Biochemist: The target is a dinitrogenase iron-molybdenum cofactor biosynthesis protein from Thermoprotei: MKVAIATNRGGLDDEIADRFGRAPTFTIVEIDDTNHEIKRTYVVENPGSIAGSGAGIKAVQKLIEEGVSIAIGPNPGPNALVALESSGIRVYSYVGLKAREALEKVLQELRQA

The starting antibody Fv, numbered sequentially along each chain, is: VH: EVQLQQSGPELVKPGASVKISCKASGYNFLINQLNWVKQSHGKSLEWIGNIVPLASRTSYNQKFKGKATLTVDKSSTTAYMELRSLTSEDSAVYYCTRPVPPRSNQYYWGQGTTLTVSS VL: DIVMTQSHKFMSTSVGDRVSITCKASQDINSYLAWYQQKPGQSPKLLIYSASNRATGVPDRFTGSGSGTDFTFTISSVQAEDLAVYYCQQYFLQPLTFGGGTKLEIK

The two are predicted to dock like this:
């Protein structure tokens, strides 16, 4: 599975971005479905960060195209939240954490399921 | 208004294939996942899989891998499910459905397509 | 796969009664649970999502409660038109799975 984290510069040592739809980057993490180990990490630019309008929807379209199933970041705006959930992307909201810290919290929740 | 209009009932022989359509209107087809559900007579509902049209991203219930193939035609906003190598076990009502979105409260099922597989 | 169990296949009640239908998940699904009503000859209709939220246009006599593994759907005052099969469904993990259904009969 793939997890996207809203980030500024990108990477797991970066902080979670202040805004979901206009985050400068998404850090994408490929997770092994059986043991939840990180297989790969890469960074993509967020088209929503430079959008004149519809930033949230453009961000979600990028995550759909990347094959993301989980999104981590600050609370998305209403339109982005609806689009994430309607496309089957589960949302976890955190502020003030590093991307790695938020990822570990989400993975702990998934292991207990 | 949101509508999911399915193709009509099918009577087919064992071993054949069938392709059921689901025409969507009234919402953003490209970014909303569309699910397919099987309901056998006297039995509960079974999730077959889903598709997100924008990227043709599919997920399948393992039970239906090799049986069902989900596709879309983006220009006509139509989803398709092909069922292959039909047996009597495939006789059911099949639904296309839009899953529960937490904020919009809008949830829609197609009217169903009855498939009868008979020798 | 997450198994959803509705312990009663059939329930018989009278107009005006309170009825509760239970659904148990084989593992913690948080509140990712929906309740559907299916009347004879019709497609399922969503009544409750996120365990306790009524869908648009659903009368307030229909309520849902619970989280984790134990969920309850309640009709506070049954009406004649409530004759249907009621299904729970989890959407926490794929594959999405449904309960076996509970048929409510009105006398």
């Amino acid at each position: 599975m793939k997890v996207a984290i809203a980030t500024n510069r990108g990477g797991l040592d970066d902080e979670i971005a202040d805004r979901f739809g206009r985050a400068p980057t998404f850090t994408i993490v490929e997770i092994d479905d059986t043991n939840h180990e990180i297989k790969r990490t890469y960074v993509v630019e967020n088209p929503g960060s430079i959008a004149g309008s519809g930033a949230g929807i453009k961000a979600v379209q990028k995550l759909i195209e990347e094959g993301v199933s989980i999104a981590i970041g600050p609370n998305p705006g209403p339109n982005a939240l609806v689009a994430l959930e309607s496309s089957g992307i589960r949302v976890y909201s955190y502020v003030g954490l590093k991307a790695r810290e938020a990822l570990e919290k989400v993975l702990q929740e998934l292991r207990q399921a | 208004e949101v509508q999911l209009q399915q193709s009509g009932p099918e009577l087919v022989k064992p071993g054949a294939s069938v392709k059921i359509s689901c025409k969507a209107s009234g919402y953003n087809f490209l970014i909303n996942q569309l699910n397919w559900v099987k309901q056998s007579h006297g039995k509960s509902l079974e999730w077959i899989g889903n598709i997100v049209p924008l990227a043709s991203r599919t997920s399948y219930n393992q039970k239906f891998k090799g049986k069902a193939t989900l596709t879309v035609d983006k220009s006509s906003t139509t989803a398709y499910m092909e069922l292959r190598s039909l047996t009597s076990e495939d006789s059911a009502v099949y639904y296309c459905t839009r899953p529960v979105p937490p904020r919009s409260n809008q949830y829609y099922w197609g009217q169903g397509t009855t498939l009868t597989v008979s020798s | 796969d997450i198994v959803m169990t509705q312990s009663h296949k059939f329930m018989s009640t009278s107009v005006g009664d309170r009825v509760s239908i239970t659904c148990k998940a084989s593992q913690d699904i948080n509140s990712y649970l929906a309740w559907y009503q299916q009347k004879p000859g019709q497609s399922p209709k969503l009544l409750i999502y996120s365990a306790s939220n009524r869908a648009t246009g659903v009368p307030d006599r229909f309520t849902g409660s619970g989280s984790g593994t134990d969920f309850t759907f309640t009709i506070s005052s049954v009406q004649a038109e409530d004759l249907a099969v009621y299904y729970c469904q989890q959407y926490f993990l794929q594959p999405l799975t449904f309960g076996g259904g509970t048929k409510l009969e009105i006398k």

Structural biologist: Every structure and effect on binding here is a computed prediction, plausible perhaps, but not measured.

Biochemist: Would ordering heavy-chain N32D give me a better binder than I have now?

Structural biologist: No, it is predicted to be worse. The change turns a neutral amide in CDR-H1 into an acid. Neither version docks reliably, so contacts cannot explain the loss. The starting design remains the running best.

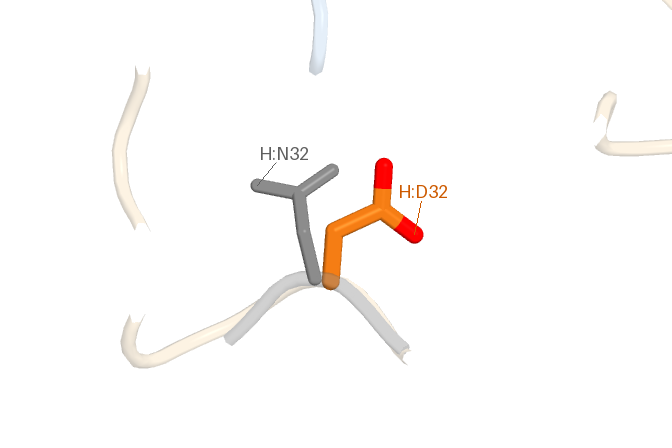
Heavy-chain N32D, with the old binder laid onto the new pose, has no target residue near enough to draw; close-ups show old side chains gray, new ones orange and target residues blue. Each close-up shows one of several predicted models, with close polar atoms joined by dashes; the description keeps to bonds found in a majority of the models.

Biochemist: Would you expect heavy-chain L54V/R103E to help it engage the target?

Structural biologist: No, I expect it to hinder engagement. It shortens a hydrophobic side chain in CDR-H2 and reverses a charge in CDR-H3. The pose is still uncertain, and neither change can be blamed alone. Both are dropped.

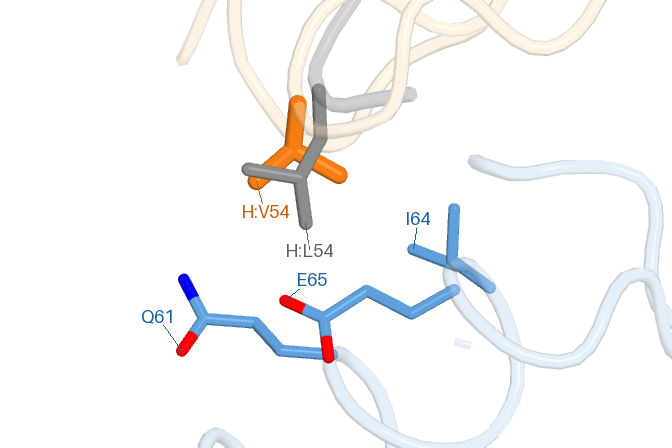
Heavy-chain L54V is shown with target Q61, I64 and E65.

Biochemist: Is light-chain Y91D/F92D a gain-of-affinity change?

Structural biologist: No, predicted affinity falls. Two aromatic residues in CDR-L3 become small acids, which may remove useful packing surface, though without a dependable pose that is a guess. Both aromatics stay.

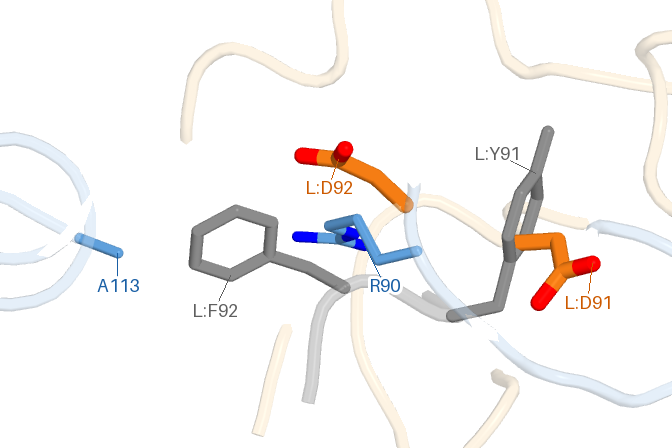
Light-chain Y91D/F92D is shown with target R90 and A113.

Biochemist: Would heavy-chain P101V be a step backward?

Structural biologist: No, a predicted step forward. The binder now takes up a credible pose, with this CDR-H3 valine resting against target E85. Replacing proline frees the backbone while keeping a small nonpolar side chain, which may let the loop fit the target's helix. This variant becomes the running best.

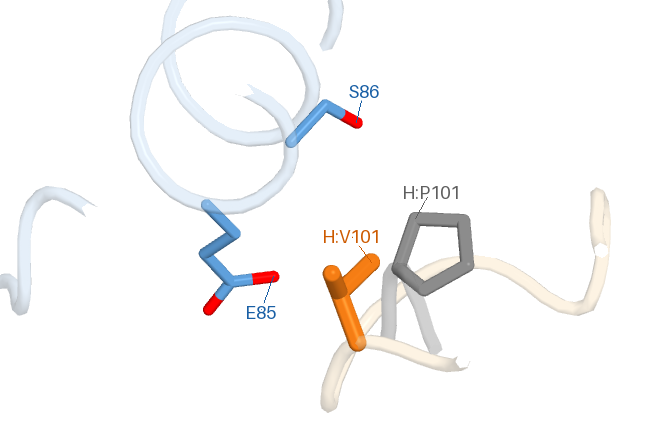
Heavy-chain P101V is shown with target E85 and S86.

Biochemist: Good or bad for binding: heavy-chain P102E?

Structural biologist: Bad, by prediction. This CDR-H3 proline lies against target E85, and with glutamate the pose becomes uncertain again. Repulsion between the two acids is a plausible cause, and the change is discarded.

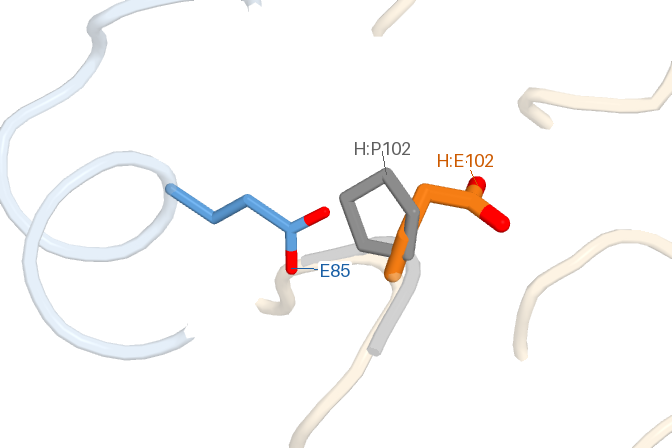
Heavy-chain P102E is shown with target E85.

Biochemist: Is the heavy-chain R57K variant a better binder than the running best?

Structural biologist: No, they are predicted to be on par. In CDR-H2, arginine hydrogen-bonds to the backbone of target V68 and leans on S69. Lysine bonds to the backbones of target G67 and V68, contacts G67, and also bonds to S69. One long, positive donor seems able to stand in for the other. Arginine is retained.

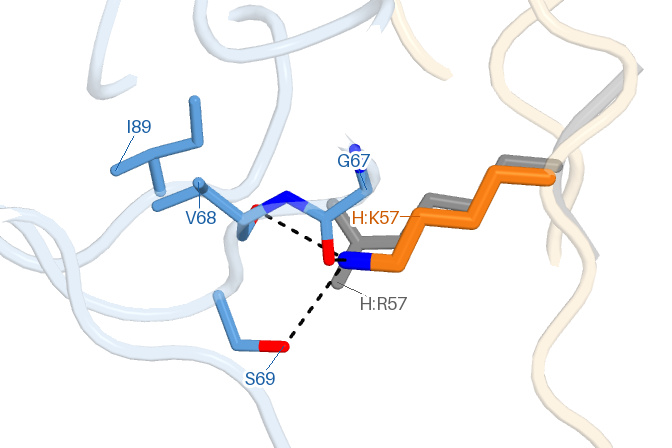
Heavy-chain R57K is shown with target G67, V68, S69 and I89.

Biochemist: Would ordering heavy-chain V101K get me a better binder?

Structural biologist: No, a far worse one in the prediction. Valine sits against target E85, whereas lysine leaves no trustworthy pose. An opposite charge nearby is no guarantee of a salt bridge, and this spot may only accommodate something compact. Valine stays.

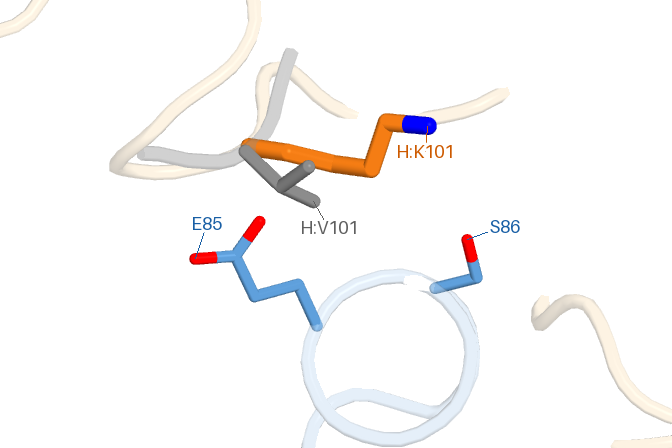
Heavy-chain V101K is shown with target E85 and S86.

Biochemist: Should heavy-chain R103H help the binder engage the target?

Structural biologist: Yes, it is expected to help. The CDR-H3 arginine lies across target L81 and E85, and its backbone hydrogen-bonds to E85. Histidine keeps all that and adds a side-chain hydrogen bond to E85, so its ring probably offers both packing surface and a well-placed donor. Elsewhere, heavy-chain I31 gains contact with target I57 and heavy-chain S104 with target V82, while heavy-chain Q33 leaves target S87. The change is carried forward.

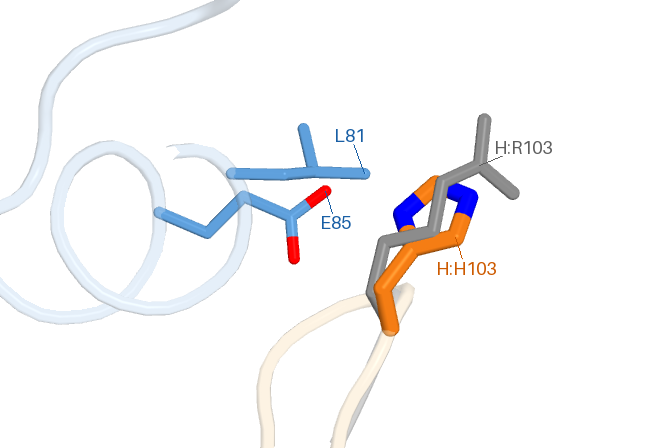
Heavy-chain R103H is shown with target L81 and E85.

Biochemist: Does heavy-chain N32T/N105S bring a gain in affinity?

Structural biologist: Yes, modelled affinity improves. Heavy-chain residue 32 only grazes target S86 before and after, and heavy-chain residue 105, in CDR-H3, has no lasting target contact either way. Heavy-chain Q33 regains target S87 but loses a hydrogen bond to the target S86 backbone. Heavy-chain V52 parts from target S87, and heavy-chain R57 loses its bond to the target V68 backbone. These shifts don't explain the gain, and neither change can be credited alone. Both join the running best.

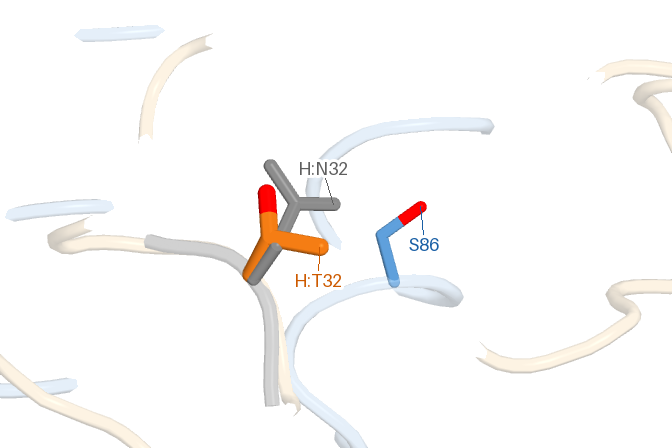
Heavy-chain N32T is shown with target S86.

Biochemist: Would heavy-chain H103N set this binder back?

Structural biologist: Yes, predicted binding worsens. Asparagine still touches target L81 and hydrogen-bonds to E85, but loses the packing against E85 and the bond from its own backbone. A small amide apparently cannot replace the ring. Heavy-chain I31 also trades target I57 and Q61 for A83. A new bond from the light-chain Y91 backbone to target R90, and contact between light-chain F92 and target A113, do not compensate. Histidine stays.

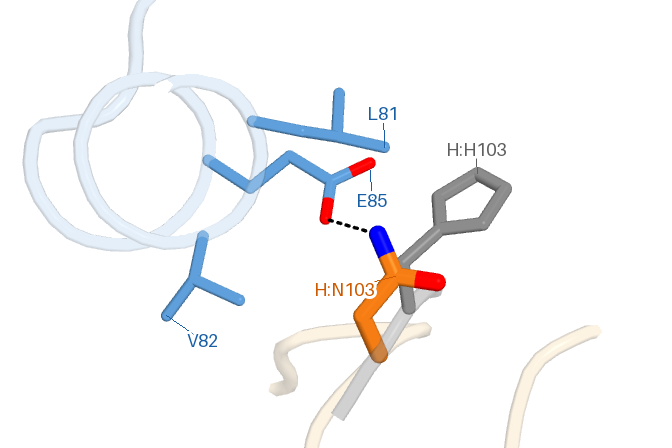
Heavy-chain H103N is shown with target L81, V82 and E85.

Biochemist: Is heavy-chain R57L good or bad for binding?

Structural biologist: Very bad, as computed. In the running best, arginine only brushes target G67 and V68, while leucine settles against target I64 and G67, so the contacts alone don't account for so large a drop. Since lysine is tolerated, this patch of backbone carbonyls may prefer a long, positive donor. Arginine is kept.

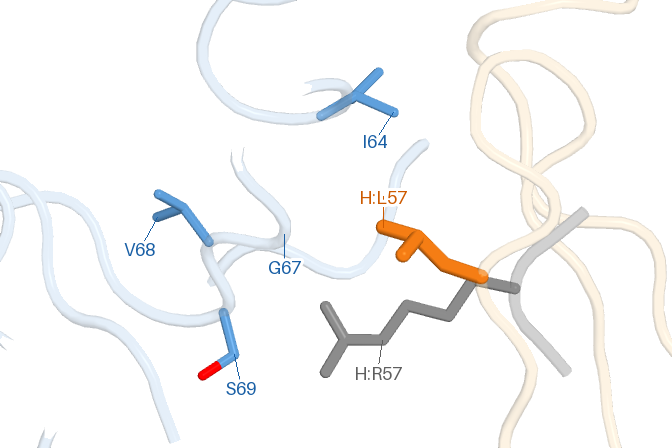
Heavy-chain R57L is shown with target I64, G67, V68 and S69.

Biochemist: Does the heavy-chain P102Q variant bind better than the running best?

Structural biologist: Yes, it is predicted to be the better binder. Proline's packing against target E85 gives way to a hydrogen bond from glutamine's backbone to that residue, and heavy-chain V101 gains contact with target S86. Proline lacks a backbone NH, and glutamine supplies one. Glutamate does too but fares worse, so avoiding negative charge probably matters as well. This change is adopted.

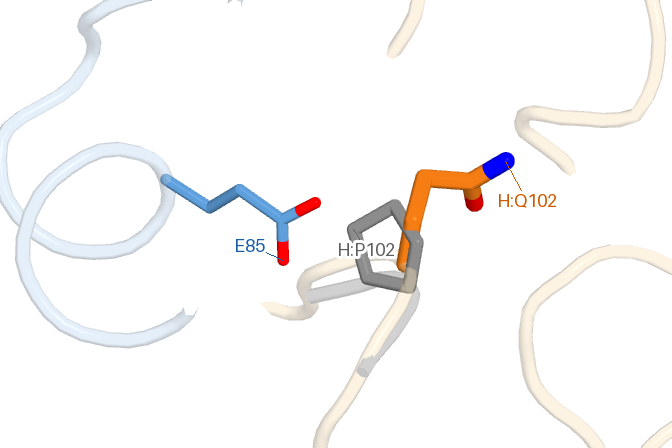
Heavy-chain P102Q is shown with target E85.

Biochemist: Would I get a better binder by ordering heavy-chain H103K?

Structural biologist: No, the prediction is a far worse one. Lysine keeps contact with target L81 but loses the packing and hydrogen bonds with E85, and light-chain F92 stops resting on target R90. With arginine also inferior to histidine, shape and donor placement seem to matter more here than positive charge. Histidine remains.

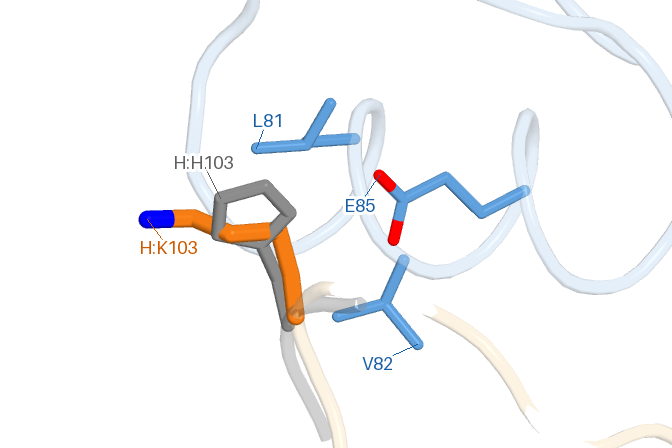
Heavy-chain H103K is shown with target L81, V82 and E85.

Biochemist: Do you expect light-chain N30R to help engagement?

Structural biologist: No, modelled engagement seems unaffected. The CDR-L1 asparagine has no persistent target contact, and arginine merely skims target Y92, E109 and A113, probably too lightly to matter. The change is not kept.

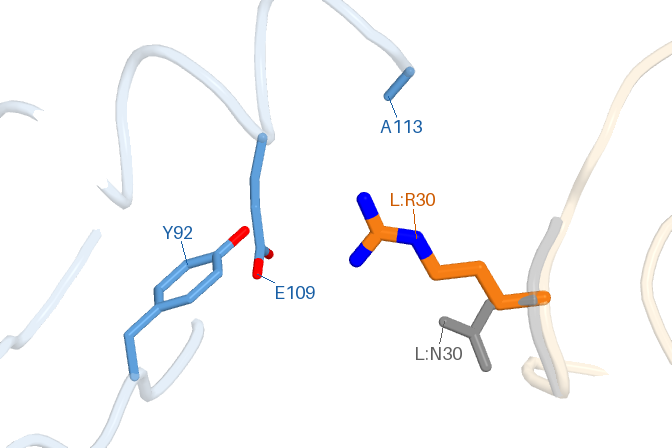
Light-chain N30R is shown with target Y92, E109 and A113.

Biochemist: Is light-chain S31D a gain-of-affinity substitution?

Structural biologist: No, predicted affinity is about the same. Neither serine nor aspartate holds a contact with the target from this CDR-L1 position, so the added charge presumably has little to act on. Serine stays.

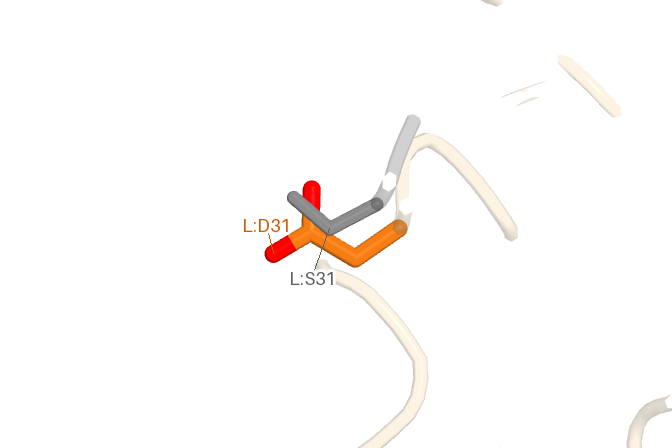
Light-chain S31D is shown with no target residue close enough to draw.

Biochemist: Which design comes out best overall?

Structural biologist: The one carrying heavy-chain N32T/P101V/P102Q/R103H/N105S, with the light chain unchanged. It is predicted to bind far better than the start, and its interface is modelled with confidence.

Its sequence is: VH: EVQLQQSGPELVKPGASVKISCKASGYNFLITQLNWVKQSHGKSLEWIGNIVPLASRTSYNQKFKGKATLTVDKSSTTAYMELRSLTSEDSAVYYCTRPVVQHSSQYYWGQGTTLTVSS VL: DIVMTQSHKFMSTSVGDRVSITCKASQDINSYLAWYQQKPGQSPKLLIYSASNRATGVPDRFTGSGSGTDFTFTISSVQAEDLAVYYCQQYFLQPLTFGGGTKLEIK

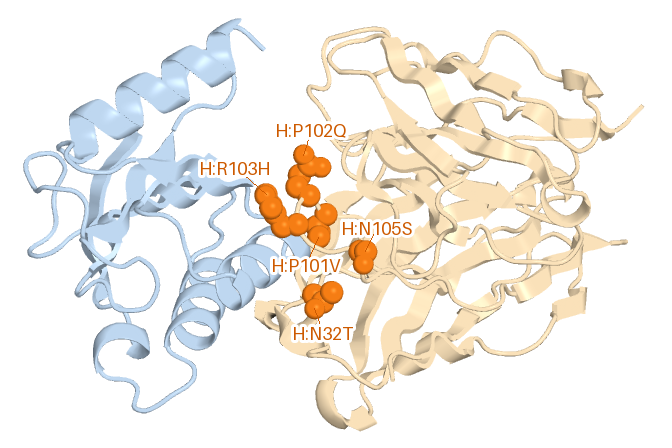
The whole final complex is shown with the target pale blue, the binder pale orange and the side chains that differ from the start as orange spheres.

Biochemist: What does this target want from a binder?

Structural biologist: The predictions favor a CDR-H3 fitted closely to the target's helix around L81, V82, E85 and S86. On the heavy chain, that means compact, nonpolar valine at 101, a neutral residue at 102 whose backbone can bond to target E85, and histidine at 103 for both packing and hydrogen bonding, with S104 against target V82.

Alongside, hydrophobic heavy-chain I31, V52 and L54 gather around target I64, and heavy-chain Q33 pairs backbone to backbone with target S86. Heavy-chain position 57 favors a long, positive donor, its arginine finally bonding to the target I64 backbone. Aromatic light-chain Y32 and F92 lie against target R90. Most of these supporting residues are never varied alone, so their roles are inferred from the modelled pose.

The predictions argue against acids at heavy-chain 32 and 102, leucine at heavy-chain 57, asparagine at heavy-chain 103, and replacing the light-chain Y91 and F92 pair with acids. They also strongly disfavor lysine at heavy-chain 101 or 103: target E85 appears to reward close fit and well-placed hydrogen bonds more than an opposite charge.